Student: I'd like to work through how a designed 67-residue minibinder might grip a peptidase inhibitor family I36 protein from Streptomyces alkaliterrae. The two chains, each numbered along the sequence shown, are these.
Target: MRIRKLAAVGAALTATLVFAGPAQAGTATVYGCKSGEVCVYKNGNSGPSFSTYGDWAPTSSSKYVTGNVIFNNGKRYPGFDHIRWEGHMGSDKYKGCLHYEETTTGMTHGSSVYSGSAITFTKMIWGKECGATEYGMQRR
Starting binder: QPKRVETPISVNDEQVAVIVEDGRVRTSEDDEEMPLDRPTIREVRGHRFRFRASQDNGDLIVEVTPV

Structure prediction before any mutation:
Amino acid sequence: MRIRKLAAVGAALTATLVFAGPAQAGTATVYGCKSGEVCVYKNGNSGPSFSTYGDWAPTSSSKYVTGNVIFNNGKRYPGFDHIRWEGHMGSDKYKGCLHYEETTTGMTHGSSVYSGSAITFTKMIWGKECGATEYGMQRR
Amino acid sequence: QPKRVETPISVNDEQVAVIVEDGRVRTSEDDEEMPLDRPTIREVRGHRFRFRASQDNGDLIVEVTPV
Repeated sequence: MRIRKLAAVGAALTATLVFAGPAQAGTATVYGCKSGEVCVYKNGNSGPSFSTYGDWAPTSSSKYVTGNVIFNNGKRYPGFDHIRWEGHMGSDKYKGCLHYEETTTGMTHGSSVYSGSAITFTKMIWGKECGATEYGMQRR
Repeated sequence: QPKRVETPISVNDEQVAVIVEDGRVRTSEDDEEMPLDRPTIREVRGHRFRFRASQDNGDLIVEVTPV
């Protein structure tokens, strides 16, 4: 019975130890999206298929990117920390605005959109806070 | 066929997923499903998020926004 002391299985807390130390040490990376980036993911992938640190507005449709998830892992930087995106699914046009990854007193929360059909993204511009009717995803 | 899709959210530098499976939406924190006909506010690790799970043209759309 005393052989069942599992103190040596401190590995049961490994998730806490791993993320408490290295994550705080400067990796605000979330699902492979580096801190300060907005990222796009395809279904079934564990990491982003596209990411950008700055504004992204290609002038050629051959540069557009397609994905099912967009996630703002941007850091707080007033005036330049919300991402406004544009895209389409076929002829249906969409836009949205996503709140940044806010770290207040060690707490972090960002915004994302998932779509069952892939969105072809055409523009991603950092800017001011999302208005109450701008956030998430809307038809345009 | 059931398909599990995870979308990232970040809470306190930890990864928490929004899970889409069988047309149902939940977080990785519990089994409480979200309605598909109205927005829902849920607390995830002490922070409030608005989830809007809906269908648009037959596609499931999930919006996740801190509030």
How does the starting design sit?

Tutor: Mostly through two binder strands. In strand 6, the backbones of L60, V62 and V64 pair with those of the target's G116, Y114 and S112, while D59 bonds to the target's S117. In strand 1, P8 rests against the target's Y31, Y41 and F71, and V5 and T7 lie on its Y114. At the edges, D56 forms a salt bridge with the target's R139, F49 sits on its H109, and D13 lies close to its E101, both negatively charged. Keep in mind that these structures and verdicts are all computed, with no experiment behind them.

Student: Let's begin in strand 1, with V to F at position 5 and P to F at position 8. Do they make this a weaker binder of the target?

Tutor: Yes, a weaker binder, by prediction. V5 had been resting on the target's Y114, and P8 on Y31, Y41 and F71, with its backbone bonded to S112. Neither phenylalanine is given a reliable placement. Perhaps the larger rings don't fit where the smaller side chains did, but the edits came together, so neither can be blamed alone. The start remains the best design so far.

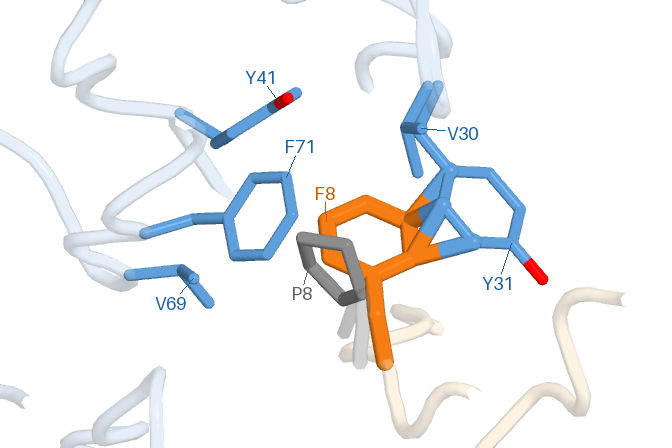
P to F at position 8, with the old side chain in gray, the new one in orange and the target's V30, Y31, Y41, V69 and F71 in blue. Only one of the repeated predictions is pictured each time, with dashes for its possible hydrogen bonds; the text counts only contacts that most of the models share.

Student: Now P to V at position 8 alone. Does that strengthen how the binder holds onto the target?

Tutor: No, binding is predicted to get weaker. Valine is close to proline in size and just as greasy, yet its contacts with the target's Y31, Y41 and F71 can't be placed with confidence. Since bulk and greasiness hardly change, the loss may reflect proline's rigid ring, which valine lacks. P8 stays.

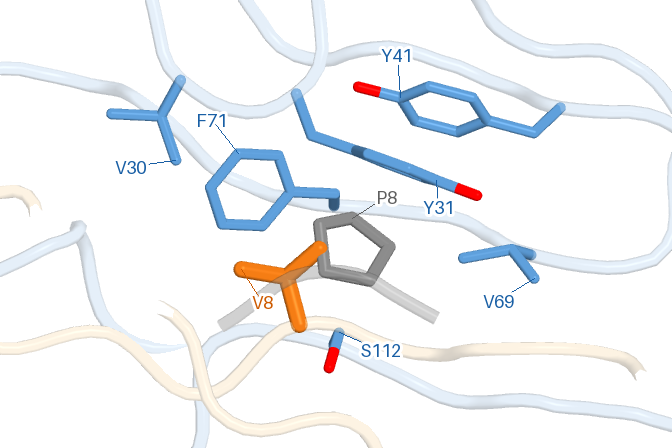
P to V at position 8, with the target's V30, Y31, Y41, V69, F71 and S112.

Student: Over to strand 6, where D59 touches the target's G116 and S117. What would you expect D to N at position 59 to do to the strength of binding, if anything?

Tutor: Probably strengthen it, and plainly. The aspartate bonds to S117, through both its side chain and its backbone. The asparagine keeps those bonds and adds others to the side chain of S115 and the backbone of G116. A likely reason is that an uncharged amide suits this polar patch better than a negative charge does. Two minor contacts elsewhere, I61 with S115 and P66 with S111, drop out. This variant becomes the best design so far.

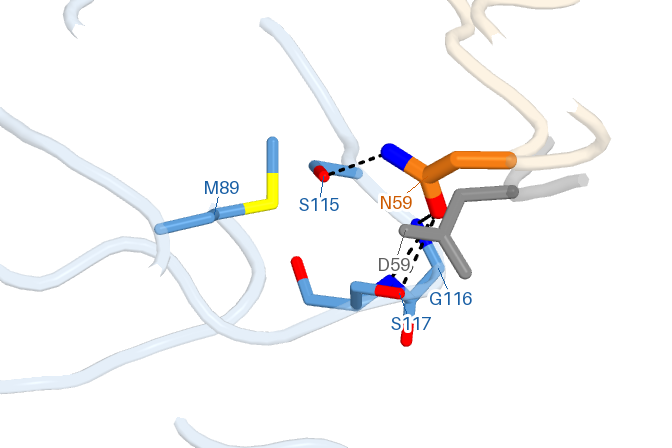
D to N at position 59, with the target's M89, S115, G116 and S117.

Student: With N59 in place, take E63, further along the same strand and lying against the target's G136. Does E to F at position 63 leave binding intact?

Tutor: No, it is predicted to impair binding badly. The phenylalanine has no dependable position at the interface, so the contact with G136 can't be counted on. My inference is that a large, greasy ring is a poor replacement for a charged, flexible side chain here. E63 is kept.

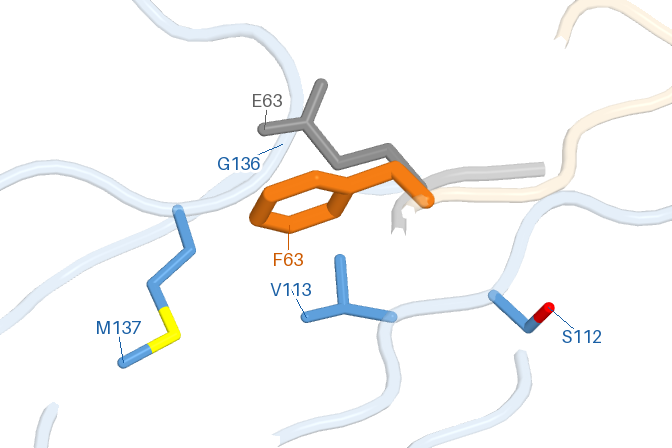
E to F at position 63, the variant laid onto the earlier design's pose, with the target's S112, V113, G136 and M137.

Student: Back to strand 1. How does V to L at position 5 alter the way the binder recognises the target?

Tutor: Recognition worsens, according to the prediction. Yet the contacts look no poorer: valine touches the target's Y114, and leucine touches both Y114 and N43. So the contacts don't explain the result. It does warn us that an extra neighbor is no guarantee of a better design. V5 stays.

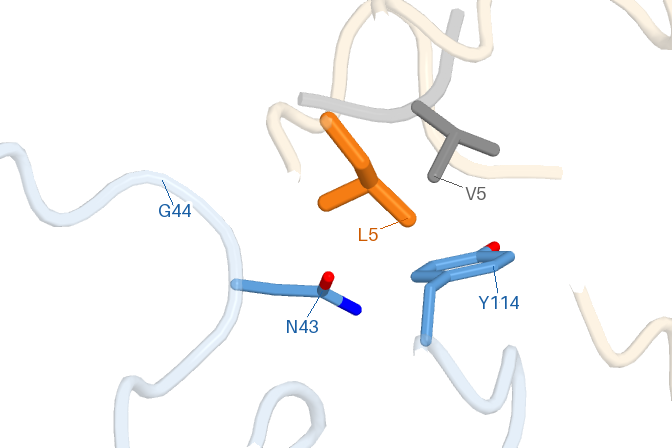
V to L at position 5, with the target's N43, G44 and Y114.

Student: What about P to G at position 8? Does removing the side chain make this a weaker binder?

Tutor: Yes, a much weaker one in the model. In the best design so far, P8 lies against the target's Y31 and F71. Glycine has no side chain to cover those rings, and its placement is unreliable too. The missing greasy surface probably matters, and glycine's added flexibility may also hurt. P8 is retained.

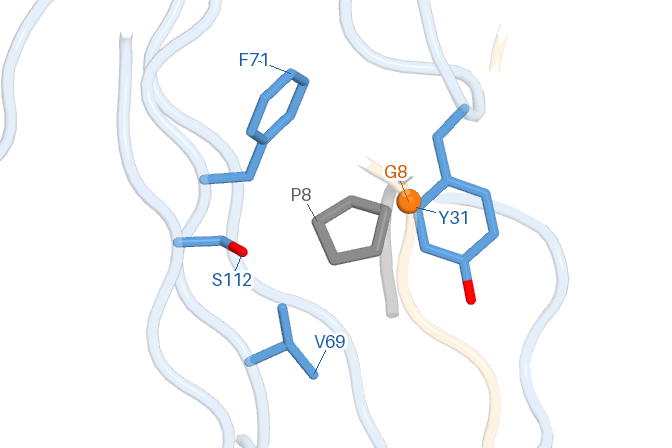
P to G at position 8, with the target's Y31, V69, F71 and S112.

Student: Next, a pair: P to L at position 8 and D to L at position 56. Does that strengthen the hold on the target?

Tutor: No, binding is predicted to get much weaker. D56, in strand 5, bonds to the target's Y94 and forms the salt bridge with R139. Leucine carries no charge, so it can't replace that bridge. At position 8, leucine is greasy but has no trustworthy placement against Y31 and F71. Either edit could be responsible, and this variant can't separate them. Both original residues stay.

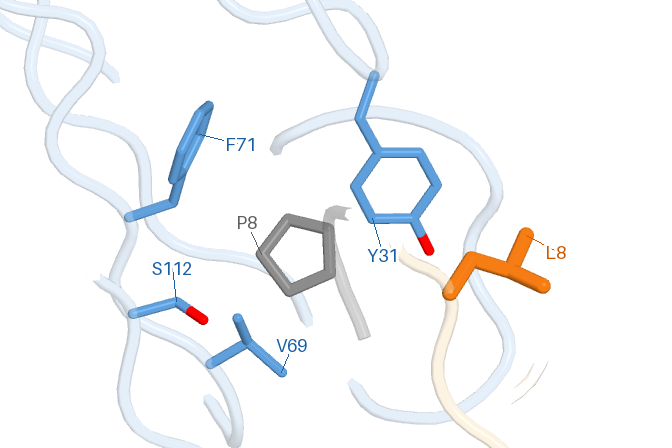
P to L at position 8, the variant laid onto the earlier design's pose, with the target's Y31, V69, F71 and S112.

Student: N12 is in a loop, only just within reach of the target's G106. What would you expect N to S at position 12 to do to binding?

Tutor: Probably weaken it. The serine is just as marginal, now grazing the target's T103, and the whole binder shifts in its predicted pose. With so little contact before or after, the interface doesn't tell us why the variant does worse. N12 stays.

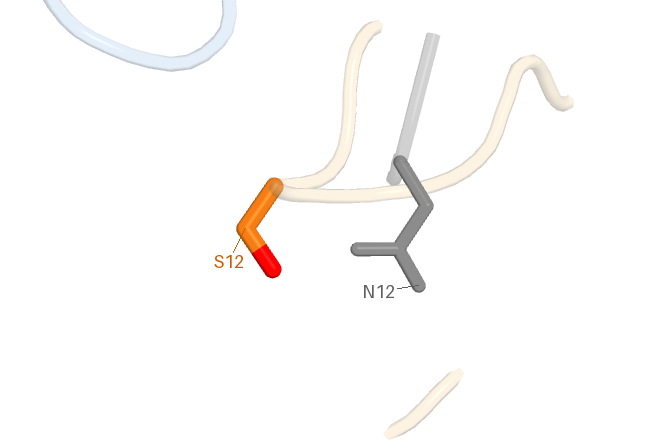
N to S at position 12, the old binder laid onto the new pose, with no target residue close enough to be drawn.

Student: Returning to position 59, does N to Y leave binding intact?

Tutor: No, it is predicted to impair it severely. N59 bonds to the side chains of the target's S115 and S117 and to the backbones of G116 and S117. The tyrosine isn't placed reliably enough to claim any of those. It can form hydrogen bonds too, so its bulk is the likelier problem. N59 is carried on.

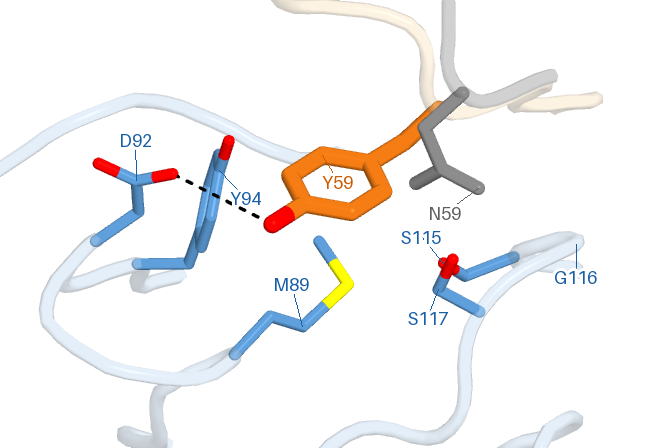
N to Y at position 59, with the target's M89, D92, Y94, S115, G116 and S117.

Student: Now two neighbors in strand 6: E to L at position 63 and V to A at position 64. How do they alter the way the binder recognises the target?

Tutor: Recognition worsens in the prediction. Locally, little seems lost: L63 touches the target's Y135 and G136, and A64 keeps the backbone bond to S112 while also meeting Y114. But the pose shifts, and V5 and L60 come away from Y114 while P8 comes away from F71. Those losses may outweigh the local gains, though we can't say which edit causes the shift. E63 and V64 both stay.

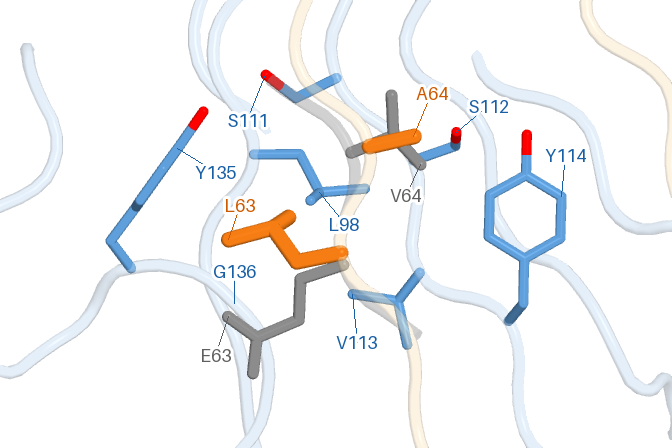
E to L at position 63 and V to A at position 64, with the target's L98, S111, S112, V113, Y114, Y135 and G136.

Student: Same strand, another pair: L to Y at position 60 and I to V at position 61. Do they make a weaker binder?

Tutor: Yes, a weaker binder, as modelled. L60 pairs through its backbone with the target's G116 and rests its side chain on Y114. Tyrosine keeps the pairing but not the side-chain contact. V61 still touches M137, as I61 did. The lost greasy contact at position 60 is a plausible cause, but the edits weren't tested apart. L60 and I61 remain.

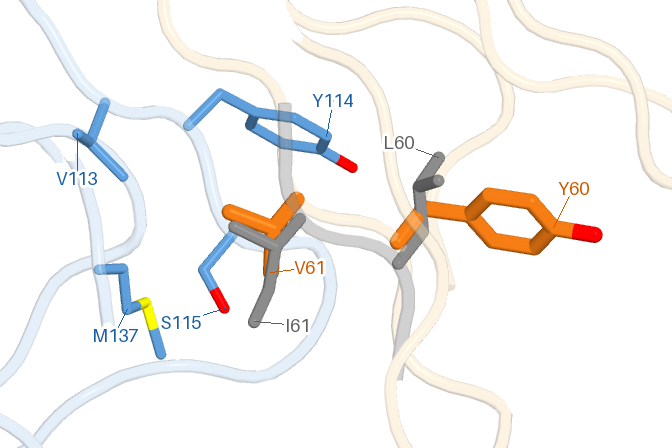
L to Y at position 60 and I to V at position 61, with the target's V113, Y114, S115 and M137.

Student: Suppose we combine I to M at position 9, which has no steady target contact, with N to D at position 59. Does that strengthen binding?

Tutor: No, binding is predicted to get much weaker. The second edit restores the starting aspartate, and neither new side chain has a dependable placement. Going from D to N helped earlier, so a loss on reversing it makes sense, probably because the charge returns to a polar patch. How much I9M adds is unknown. I9 and N59 stay.

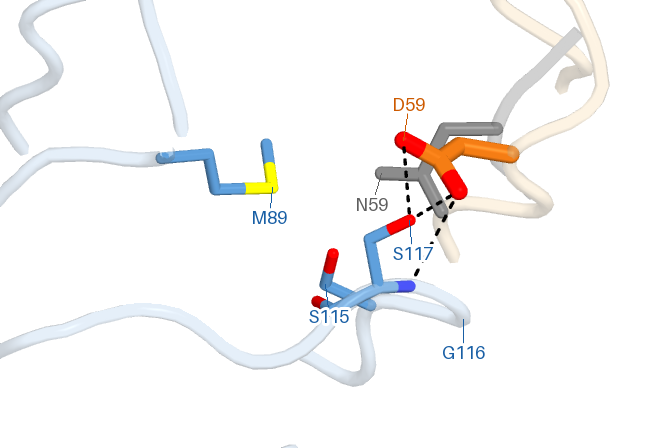
N to D at position 59, with the target's M89, S115, G116 and S117.

Student: K3 and V44 have no steady target contacts either. What would you expect K to I at position 3 with V to Y at position 44 to do?

Tutor: Probably nothing much. I3 gains contact with the target's N43 and G116, while Y44 still touches nothing steadily. The pose shifts, so P8 now meets Y114, and L60 and V62 lose their side-chain contact with it. Gains and losses may roughly cancel. With no predicted advantage, the variant isn't carried forward.

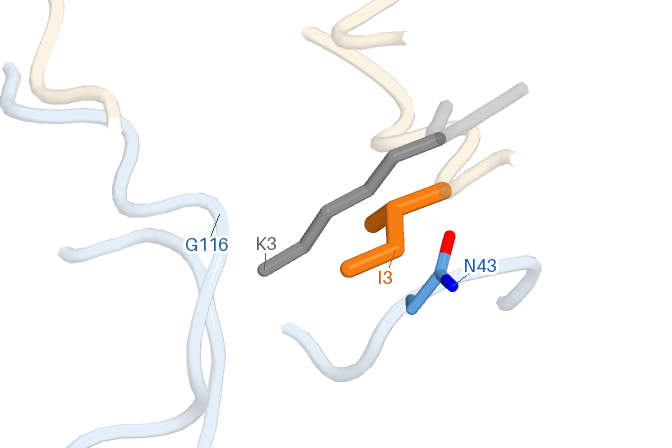
K to I at position 3, the old binder laid onto the new pose, with the target's N43 and G116.

Student: Here's another pair: T to I at position 7 in strand 1, and T to N at position 65 in strand 6. Do they leave binding intact?

Tutor: Yes, and they are predicted to improve it. T7 had no steady contact in the best design so far, whereas I7 rests on the target's V69 and Y114. T65 only grazed S111, and N65 now lies against Y135. Isoleucine's larger greasy surface probably suits its neighbors, but the gain belongs to the pair. This variant becomes the best design so far.

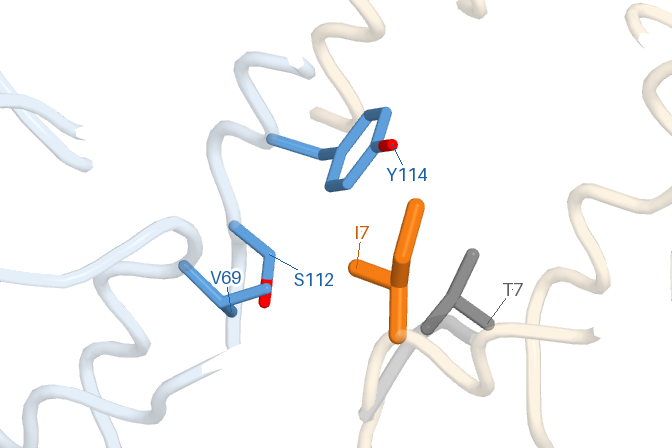
T to I at position 7, with the target's V69, S112 and Y114.

Student: Building on that, how do P to A at position 8 and V to L at position 62 alter recognition of the target?

Tutor: Recognition becomes much worse in the model. P8 was touching the target's Y31, Y41, V69 and F71, with its backbone bonded to S112. A8 instead ends up in a different pose, only faintly near the target's A15 and L17. L62 keeps both the backbone pairing and the contact with Y114. Alanine may simply be too small to hold P8's place, though the edits aren't separated. P8 and V62 stay.

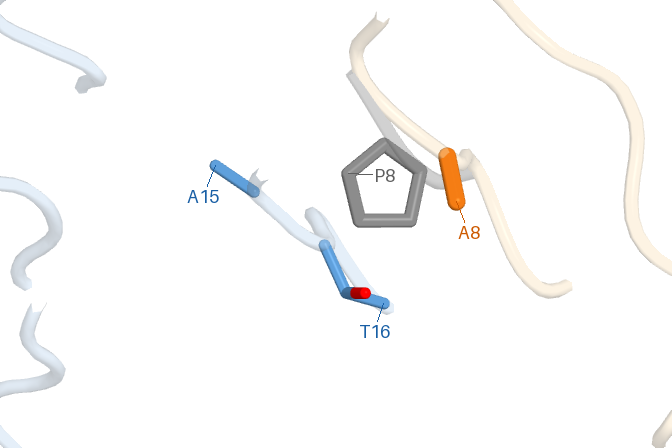
P to A at position 8, the old binder laid onto the new pose, with the target's A15 and T16.

Student: Now S to A at position 10 and D to G at position 13, near the target's E101. Do they make the binder weaker?

Tutor: Not weaker; stronger, in fact, by prediction. S10 touched only the target's V30, while A10 reaches V30, F71 and E101. D13 lay against A28, and G13 bonds through its backbone to E101. Removing a negative charge near E101 probably helps, but the two edits share the credit. This variant is now the best design so far.

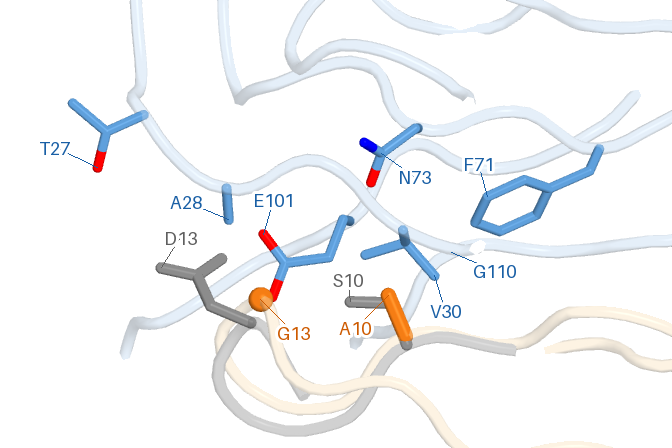
S to A at position 10 and D to G at position 13, with the target's T27, A28, V30, F71, N73, E101 and G110.

Student: And F to Q at position 49, in strand 5 against the target's H109? Does that strengthen the hold?

Tutor: No, binding is predicted to get weaker, even though the glutamine still touches H109 and adds a hydrogen bond to it. The aromatic ring's greasy surface may be worth more here than the new bond. F49 stays.

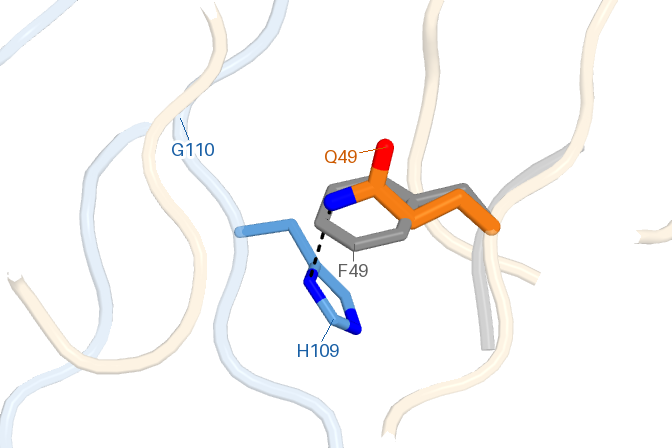
F to Q at position 49, with the target's H109 and G110.

Student: So which design comes out on top?

Tutor: The one carrying T7I, S10A, D13G, D59N and T65N, which is predicted to bind far better than the start.
Final binder: QPKRVEIPIAVNGEQVAVIVEDGRVRTSEDDEEMPLDRPTIREVRGHRFRFRASQDNGNLIVEVNPV

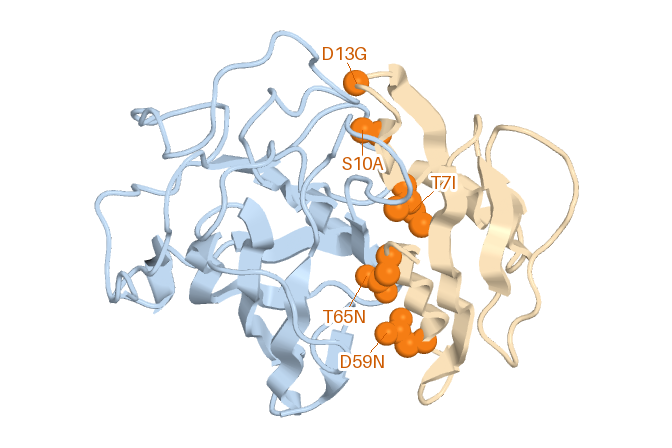
The whole final complex, with the target in pale blue, the binder in pale orange and the side chains that differ from the start as orange spheres.

Student: What, then, does this target want from a binder?

Tutor: The predictions favor a proline at position 8, against the target's Y31, Y41, V69 and F71. Phenylalanine, valine, glycine, leucine and alanine all did worse there, although only valine and glycine were tried alone. Position 59 favors a compact, uncharged polar side chain facing S115 to S117. Asparagine beat aspartate, and tyrosine was far worse.

Around the target's Y114, greasy side chains look right, but shape matters: valine at position 5 beat leucine, and leucine at position 60 is worth keeping. Isoleucine at position 7 looks helpful, though it arrived together with N65. Strand 6 should also keep its backbone pairing with the target.

At the edges, an aromatic ring at position 49 suits H109, and keeping glutamate at position 63 is the safer choice, since phenylalanine there did badly. An acid at position 56 can pair with R139, though its loss was only seen alongside a change at P8. Near E101, avoid negative charge; A10 and G13 served well as a pair. Above all, be wary of bulk at position 59 and of any replacement for P8.